Side-chain changes in a minibinder against a bacterial GTP cyclohydrolase 1 type 2 homolog

Target, GTP cyclohydrolase 1 type 2 homolog (possibly a single domain): MNKYDVINKIEKFAPPELAEEWDCSGWGVETGKTEVCKIMLCLTVTDDIVKQALENNCDMIISHHPLFYVPLSWNKIDIYSAHTNLDRADGGTTDTLMSELGLMINKKDDFLRFADVHTSVEDFCQKLSEISPNLRYVNNKNIRCLKKVAFCAGSGSEFINEAYKNGADALVTGDIKFHTALESPIVLFDIGHFESEILVLKVFEKLLEGINTLRAVEKSPFNHFRENNY

Starting minibinder: SSERARQLLQKILDILKQIAETDDDKERKRLMKELYEAWKEYNQHYLKNEMNIDLKQVEMLKDIFDTYKKGNDKELLKQQARDFVAEFQ

Structure prediction before any mutation:
Amino acid sequence: MNKYDVINKIEKFAPPELAEEWDCSGWGVETGKTEVCKIMLCLTVTDDIVKQALENNCDMIISHHPLFYVPLSWNKIDIYSAHTNLDRADGGTTDTLMSELGLMINKKDDFLRFADVHTSVEDFCQKLSEISPNLRYVNNKNIRCLKKVAFCAGSGSEFINEAYKNGADALVTGDIKFHTALESPIVLFDIGHFESEILVLKVFEKLLEGINTLRAVEKSPFNHFRENNY
Amino acid sequence: SSERARQLLQKILDILKQIAETDDDKERKRLMKELYEAWKEYNQHYLKNEMNIDLKQVEMLKDIFDTYKKGNDKELLKQQARDFVAEFQ
Repeated sequence: MNKYDVINKIEKFAPPELAEEWDCSGWGVETGKTEVCKIMLCLTVTDDIVKQALENNCDMIISHHPLFYVPLSWNKIDIYSAHTNLDRADGGTTDTLMSELGLMINKKDDFLRFADVHTSVEDFCQKLSEISPNLRYVNNKNIRCLKKVAFCAGSGSEFINEAYKNGADALVTGDIKFHTALESPIVLFDIGHFESEILVLKVFEKLLEGINTLRAVEKSPFNHFRENNY
Repeated sequence: SSERARQLLQKILDILKQIAETDDDKERKRLMKELYEAWKEYNQHYLKNEMNIDLKQVEMLKDIFDTYKKGNDKELLKQQARDFVAEFQ
């Protein structure tokens, strides 16, 4: 298949115009080769991902996170990214996270998606733990019941106040910092950046149905150290 | 070519000089978009010619973009822009 027909399928779903003005989405490496037979899908390109792609005879890597800098050693394989355009698109990154949780989107606001729920904080933690076993949560106001929950995959803590203004009792996201957590007027569920976004590879698989795709073996960079009764 | 690489670096330097002097948020946003496009073009030129970019340029520009994305220290952004210009002009 022609690699530009592959990219057109992605760009029809998530038009480049949806990307942030600073976003480096698109081609990270664009070789002279036009035929693509096997595509590696990943969240983030690393040396290990490039090694996996070459060892598996992949012609192209498609990632969610773009490249600010491309090492010359990666210049042997096409690399393309759909990033904030995919985060903003209908059926994109956050929408896929919510679908995996069995939730219906009833409102969107830029990167935010909202669902009506009728559940306890504890039961919602249990639900989220299926995607993020090591999730953390913040509940400064001791809310017991959730009626409306906002979602933003990745690093969405900048949207806490917008979620609150839209009547959300909680925000599900990743990368929540200590002082942001201390000040939150709503429940925060920090499910991790990787865990919240990795499901987006399902979107690439669906868009590229009929093309030979392979997910990279990748994991969150965080290791959770067991406490040994110190 | 090496001439094209010099032209692209000069474009980056000229944009950074303007960033170092601007206090207008709309102008800063426009300049940062132009900087990102110039940087992408510079990267692509080096890749096409099988050349390595100076990693100090990579590191310093990454810091500039990170400072901009945070949005809370305009004076640091200006200083970082001046430092890049001083280093590579």

None of these binders was made or assayed, and all structures and effects on binding are computed predictions.

1. Lys48Arg left computed binding about the same, and the starting design remained the parent sequence. Lys48, in binder helix 2, had no stable partner, whereas arginine formed a salt bridge with target Glu30. Binder Asn52 lost its packing against target Leu72, which may have offset the new charge pair.

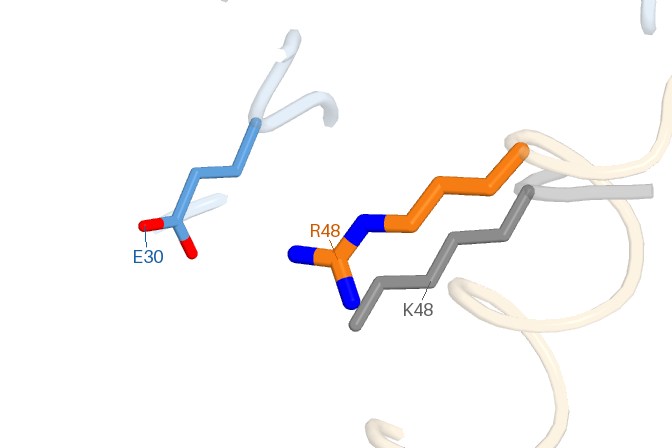
Lys48Arg beside target Glu30, with the old side chain in gray, the new one in orange and target residues in blue. These views use one predicted model apiece and draw its polar contacts as dashes; the text counts only contacts that most of the models share.

2. Leu61Phe + Phe65Leu gave a predicted loss and was discarded. Both helix 3 positions packed against target Phe68 before and after the exchange, so the contacts alone did not explain the result. The placement of aliphatic and aromatic side chains around that ring may matter as much as their overall hydrophobicity.

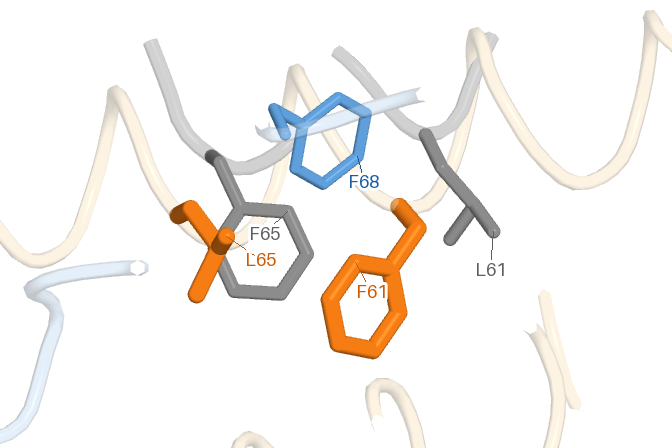
Leu61Phe + Phe65Leu with target Phe68.

3. Leu47Val + Val58Ile was expected to reduce affinity and was not kept. Leu47, in helix 2, had packed against target Val70, Leu72 and Asn75, with a backbone hydrogen bond to Asn75. The shorter valine lost both Leu72 and that bond. In helix 3, Ile58 retained valine's contacts with target Phe68 and Tyr69, although binder Leu55 left Tyr69. Reduced reach at position 47 was a plausible cause, but was not isolated.

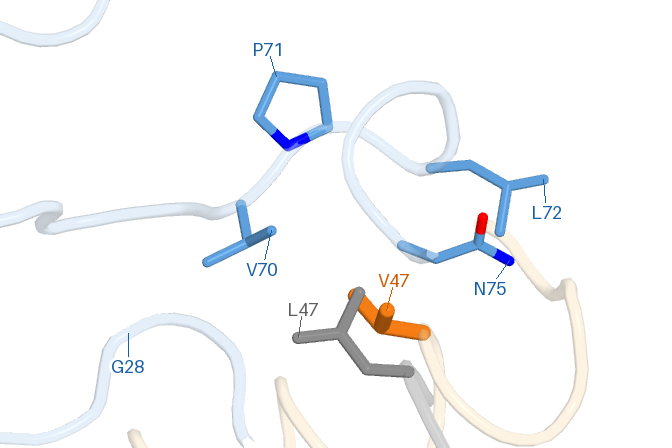
Leu47Val with target Val70, Leu72 and Asn75.

4. With Leu61Trp, computed binding went down sharply, and the parent sequence stood. Leucine had packed against target Phe68, but tryptophan only grazed it. Binder Trp39 also lost its packing on Phe68, and Leu55 on target Tyr69, despite new hydrogen bonds from binder Asn43 and Asn52 to the target backbone. The indole was probably too bulky for this hydrophobic cluster.

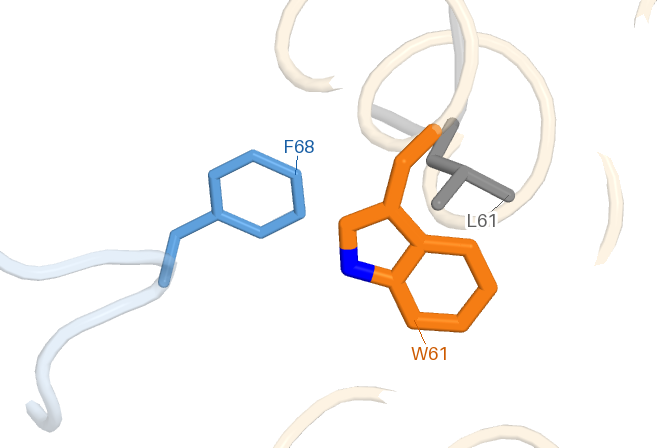
Leu61Trp with target Phe68.

5. Lys29Tyr + Lys33Ile produced a large predicted loss and was dropped. In helix 2, Lys29 had rested against target Glu21 and Lys33 had brushed it; both replacements packed on target Trp22 instead. Binder Tyr36 lost its hydrogen bond to the target Cys24 backbone, and Leu47 its bond to target Asn75. Removing positive charge beside an acidic loop may have cost more than the hydrophobic contact returned.

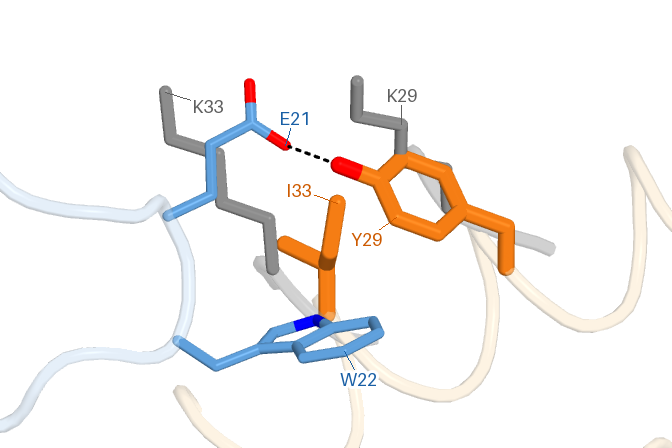
Lys29Tyr + Lys33Ile with target Glu21 and Trp22.

6. Trp39Val + Met51Val was expected to reduce affinity greatly and was set aside. Trp39, in helix 2, had both packed against target Phe68 and hydrogen-bonded to its backbone. Valine, which has no side-chain donor, kept only the packing. Loop position 51 stayed in marginal contact with target Leu72, making the missing indole the likelier, though unproven, cause.

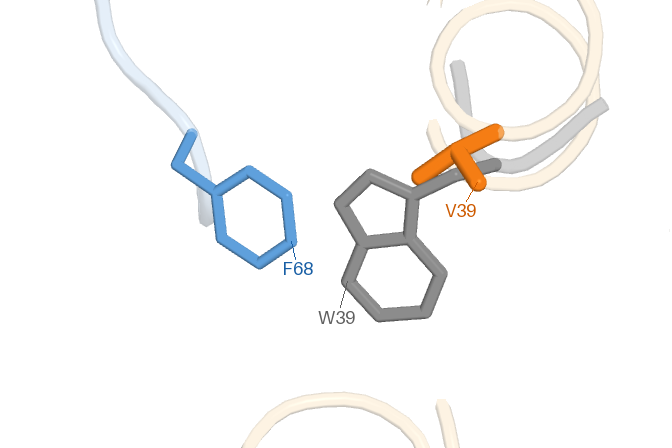
Trp39Val with target Phe68.

7. Leu47Asn alone led to a large predicted loss and was not retained. Asparagine still touched target Asn75, but gave up leucine's packing on target Val70 and Leu72 and the backbone hydrogen bond to Asn75. Binder Gln44 also lost its bond to target Gly28. Together with variant 3, this suggested that the patch needed a nonpolar side chain with the reach of leucine.

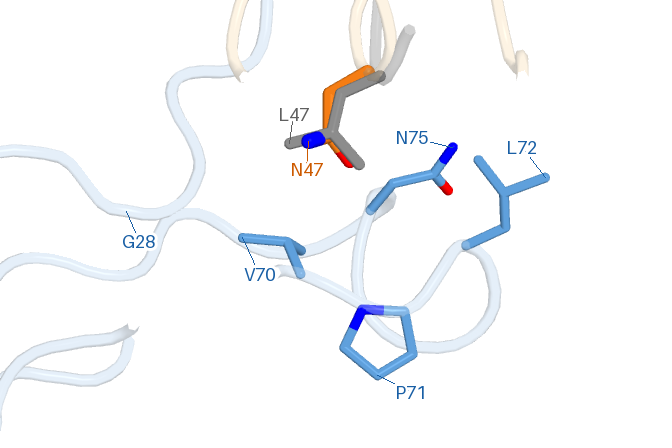
Leu47Asn with target Val70, Leu72 and Asn75.

8. For Ile53Thr + Leu61Phe, computed binding fell steeply, leaving the parent sequence in place. Loop residue Ile53 had made no lasting contact, and threonine merely skimmed target Tyr69. Phe61, unlike in variant 2, no longer engaged target Phe68, and binder Val58 also came away from it. Every aromatic tried at position 61 had accompanied a loss, although the threonine may have contributed here.

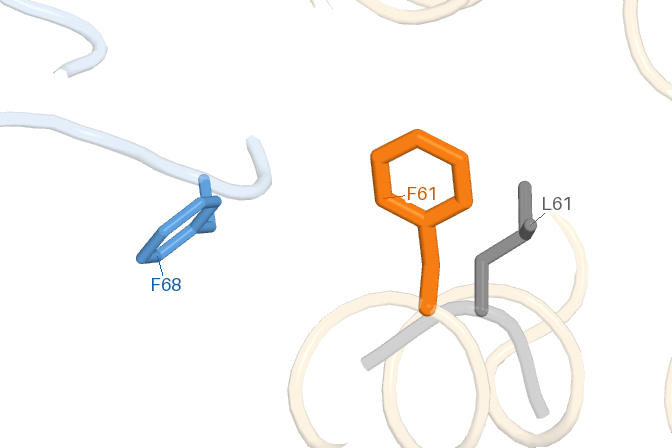
Leu61Phe with target Phe68.

9. Lys40Asn + Lys69Arg had no clear effect on predicted affinity and was not adopted. In helix 2, Lys40 had lain at the fringe of target Ser25 and Trp27, and asparagine stayed only loosely near Trp27. In helix 3, Arg69 packed against target Trp22 as lysine had, consistent with either long, basic side chain suiting that ring.

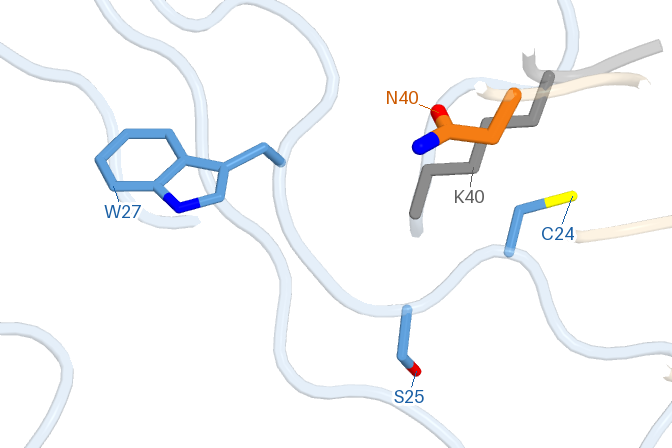
Lys40Asn with target Cys24, Ser25 and Trp27.

10. A predicted loss followed Lys29Glu + Phe65Tyr, which was discarded. Glu29 still packed against target Glu21, but now brought a like charge close to it. Tyr65 kept phenylalanine's contact with target Phe68. Charge repulsion was the simplest explanation and agreed with variant 5, though a cost from the added hydroxyl could not be excluded.

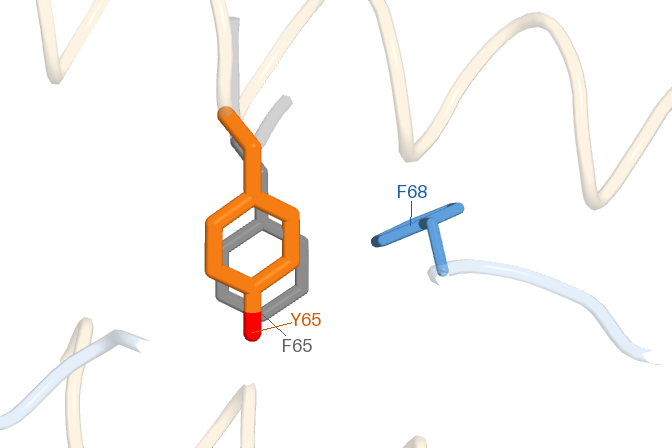
Phe65Tyr with target Phe68.

11. Asn43Gln gave a predicted gain and became the new parent sequence. Asn43, in helix 2, had hydrogen-bonded to the backbone of target Phe68. Glutamine kept that bond, also bonded to the target Val70 backbone, and packed against target Tyr69 and Val70. The extra methylene apparently let the amide reach further along the loop, outweighing the loss of binder Asn52's contact with target Leu72.

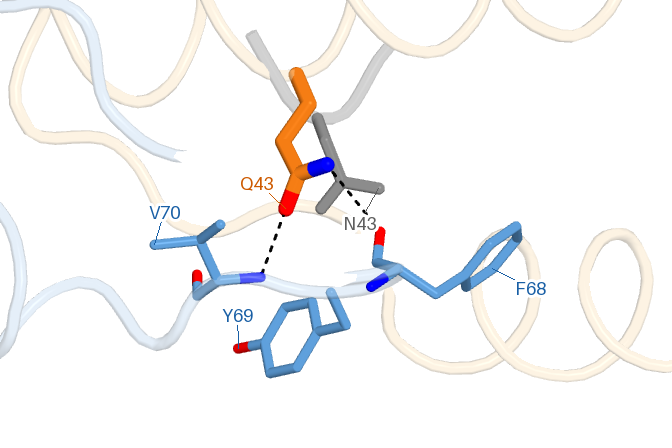
Asn43Gln with target Phe68, Tyr69 and Val70.

12. Computed binding was essentially unchanged by Gln44Thr, so the parent sequence kept glutamine. Gln44, in helix 2, had hydrogen-bonded to the backbone of target Gly28, while the shorter threonine found no regular partner. That bond appeared to contribute little, perhaps because water could satisfy the same groups.

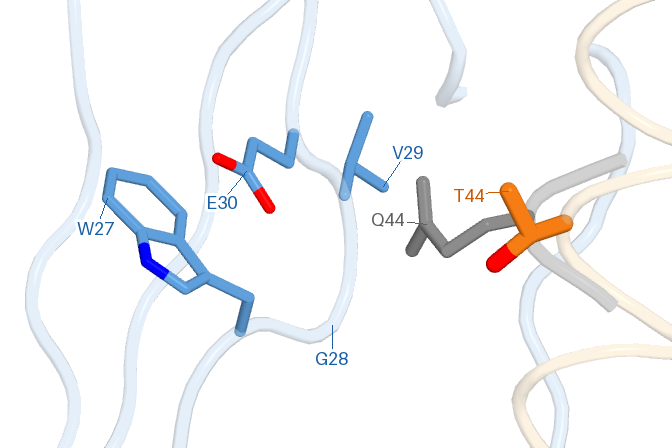
Gln44Thr with target Trp27, Gly28, Val29 and Glu30.

13. Met32Phe + Tyr36Lys was expected to enhance affinity and was carried forward. Both positions lay in helix 2. Tyr36 had packed against target Asp23 and Cys24 and bonded to the backbone of Cys24 and Ser25. Lysine instead bonded to the backbone of target Glu20 and Asp23 and packed against Glu21 and Asp23. Position 32 only grazed Glu21 with either side chain. A flexible, positively charged donor plausibly suited this acidic loop, but an indirect contribution from Phe32 remained possible.

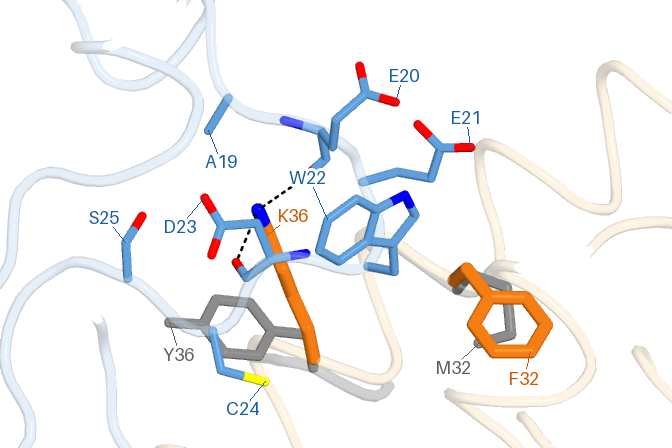
Met32Phe + Tyr36Lys with the target loop from Ala19 to Ser25.

14. Computed binding went down with Lys36Tyr + Tyr46Phe, and variant 13 remained the parent sequence. The restored tyrosine returned to target Cys24 and Ser25, abandoning lysine's contacts with Glu20, Glu21 and Asp23. Binder Lys40 traded a hydrogen bond to target Ser25 for packing on Trp27. Position 46, also in helix 2, lost only a faint contact with target Leu72. This supported lysine at position 36 without isolating its effect.

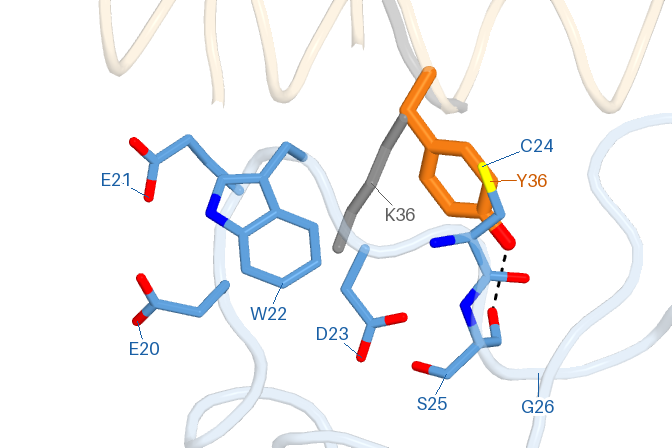
Lys36Tyr with the target loop from Glu20 to Gly26.

15. Val58Ile + Lys69Trp caused a large predicted loss and was dropped. Val58 had packed against target Phe68 and Tyr69, but isoleucine here reached only Tyr69. Trp69 lay against target Trp22, as lysine had. Binder Lys36 lost its packing on the acidic loop and moved a backbone hydrogen bond from target Glu20 to Glu21, while binder Lys29 gained a salt bridge with Glu21. Added bulk at either helix 3 position may have unsettled the fit.

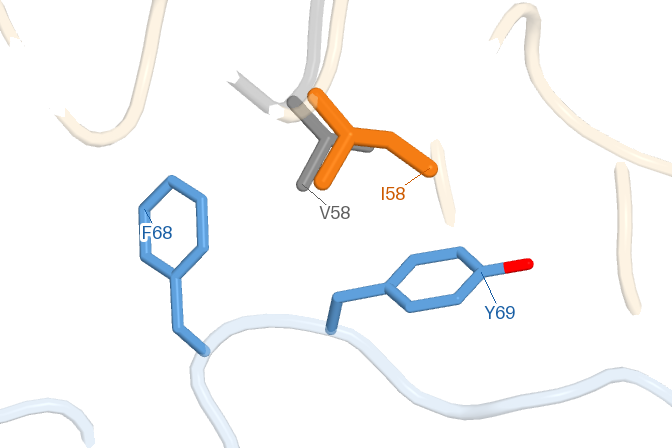
Val58Ile with target Phe68 and Tyr69.

16. Glu50Asp + Ile53Lys was expected to reduce affinity markedly and was not kept. In the parent sequence, these residues sat in the loop between helices 2 and 3, with Glu50 loosely near target Leu72, Asn75 and Lys76, and Ile53 packed against target Tyr69. The variant could not be placed reliably on the target, so its contacts were unknown. Replacing a hydrophobic loop residue with a charged one was only a tentative explanation.

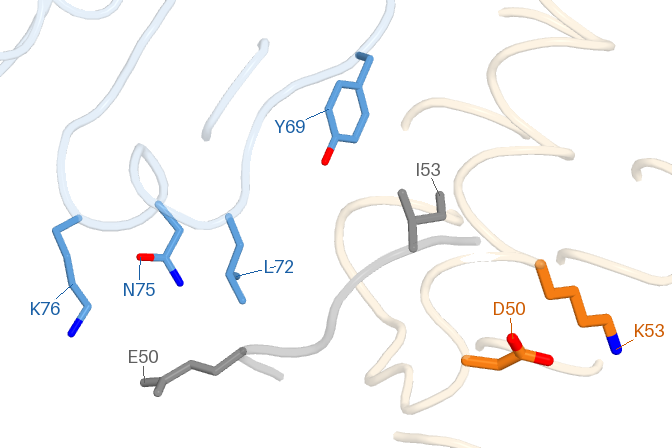
Glu50Asp + Ile53Lys, overlaid on the pose of the parent sequence, with target Tyr69, Leu72, Asn75 and Lys76.

17. Under Lys36Arg + Gln44His, computed binding dropped substantially, and the parent sequence was retained. Arginine packed against target Cys24 and lost lysine's backbone hydrogen bonds to Glu20 and Asp23. Histidine barely reached target Glu30, to which Gln44 had bonded, and binder Tyr68 lost its bond to target Glu21. Since position 44 had tolerated threonine, arginine was the stronger suspect, implying that positive charge alone was insufficient at position 36.

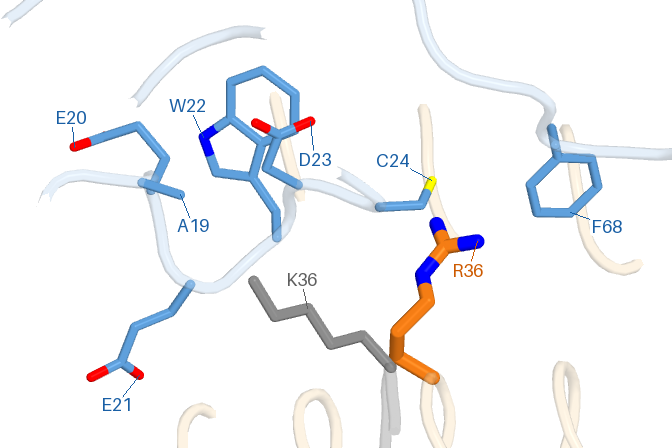
Lys36Arg with target Glu20, Glu21, Asp23 and Cys24.

18. Lys40Met + Lys48Arg yielded a predicted gain and became the parent sequence. Methionine exchanged lysine's hydrogen bond to the target Ser25 backbone for packing against Cys24 and Gly26. Where Lys48 had lacked a partner, arginine formed a salt bridge with target Glu30 and bonded to its backbone. Binder Gln44 gained contacts with target Trp27 and Val29, while Lys36 lost some packing. Lys48Arg had been neutral in variant 1, pointing to the nonpolar methionine or to the combination, but the different parent sequence left this unresolved.

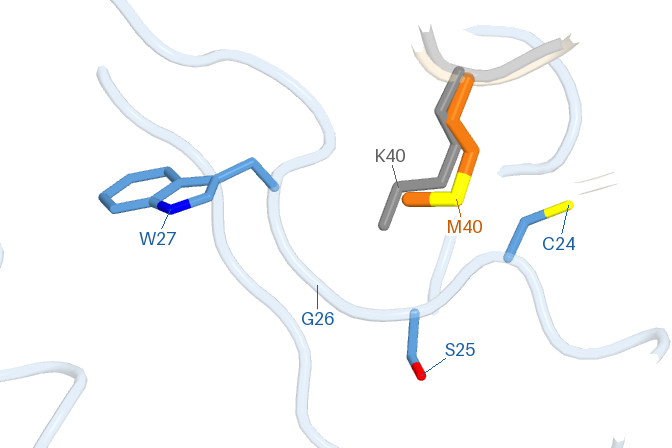
Lys40Met with target Cys24, Ser25, Gly26 and Trp27.

Variant 18 was the best design overall. It carried Met32Phe + Tyr36Lys + Lys40Met + Asn43Gln + Lys48Arg, had a confidently modelled interface, and showed a large predicted gain over the starting design.

Final minibinder: SSERARQLLQKILDILKQIAETDDDKERKRLFKELKEAWMEYQQHYLRNEMNIDLKQVEMLKDIFDTYKKGNDKELLKQQARDFVAEFQ

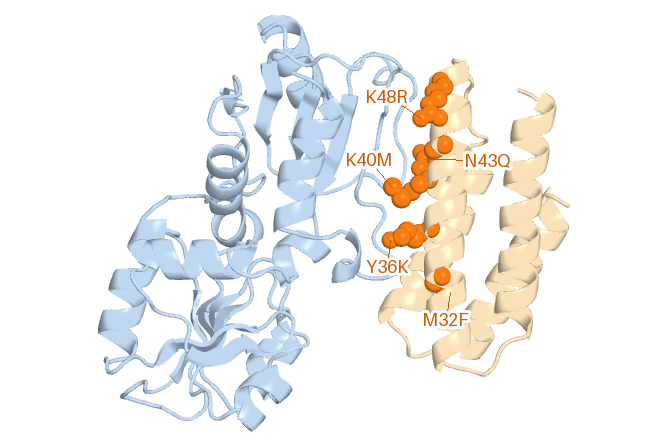
The final complex, with the target in pale blue, the binder in pale orange and side chains differing from the start as orange spheres.

The predictions favored a close-fitting hydrophobic cluster around target Phe68 and Tyr69, supplied by binder Trp39, Leu55, Val58, Leu61 and Phe65. Trp39 and Gln43 added hydrogen bonds to that loop's backbone, and Leu47 covered target Val70, Leu72 and Asn75. At the acidic loop from target Glu20 to Asp23, they favored lysine at binder positions 29, 33 and 36, with lysine or arginine at 69 against target Trp22. Binder Met40 against target Cys24 and Gly26 was favored together with Arg48 at target Glu30, while position 44 tolerated a smaller polar residue.

The predictions argued most directly against tryptophan at binder position 61 and asparagine at 47. Evidence from paired changes also disfavored phenylalanine at 61, valine at 39 or 47, isoleucine at 58, tryptophan at 69, tyrosine or arginine at 36, polar residues at 53, and removal or reversal of positive charge near target Glu21.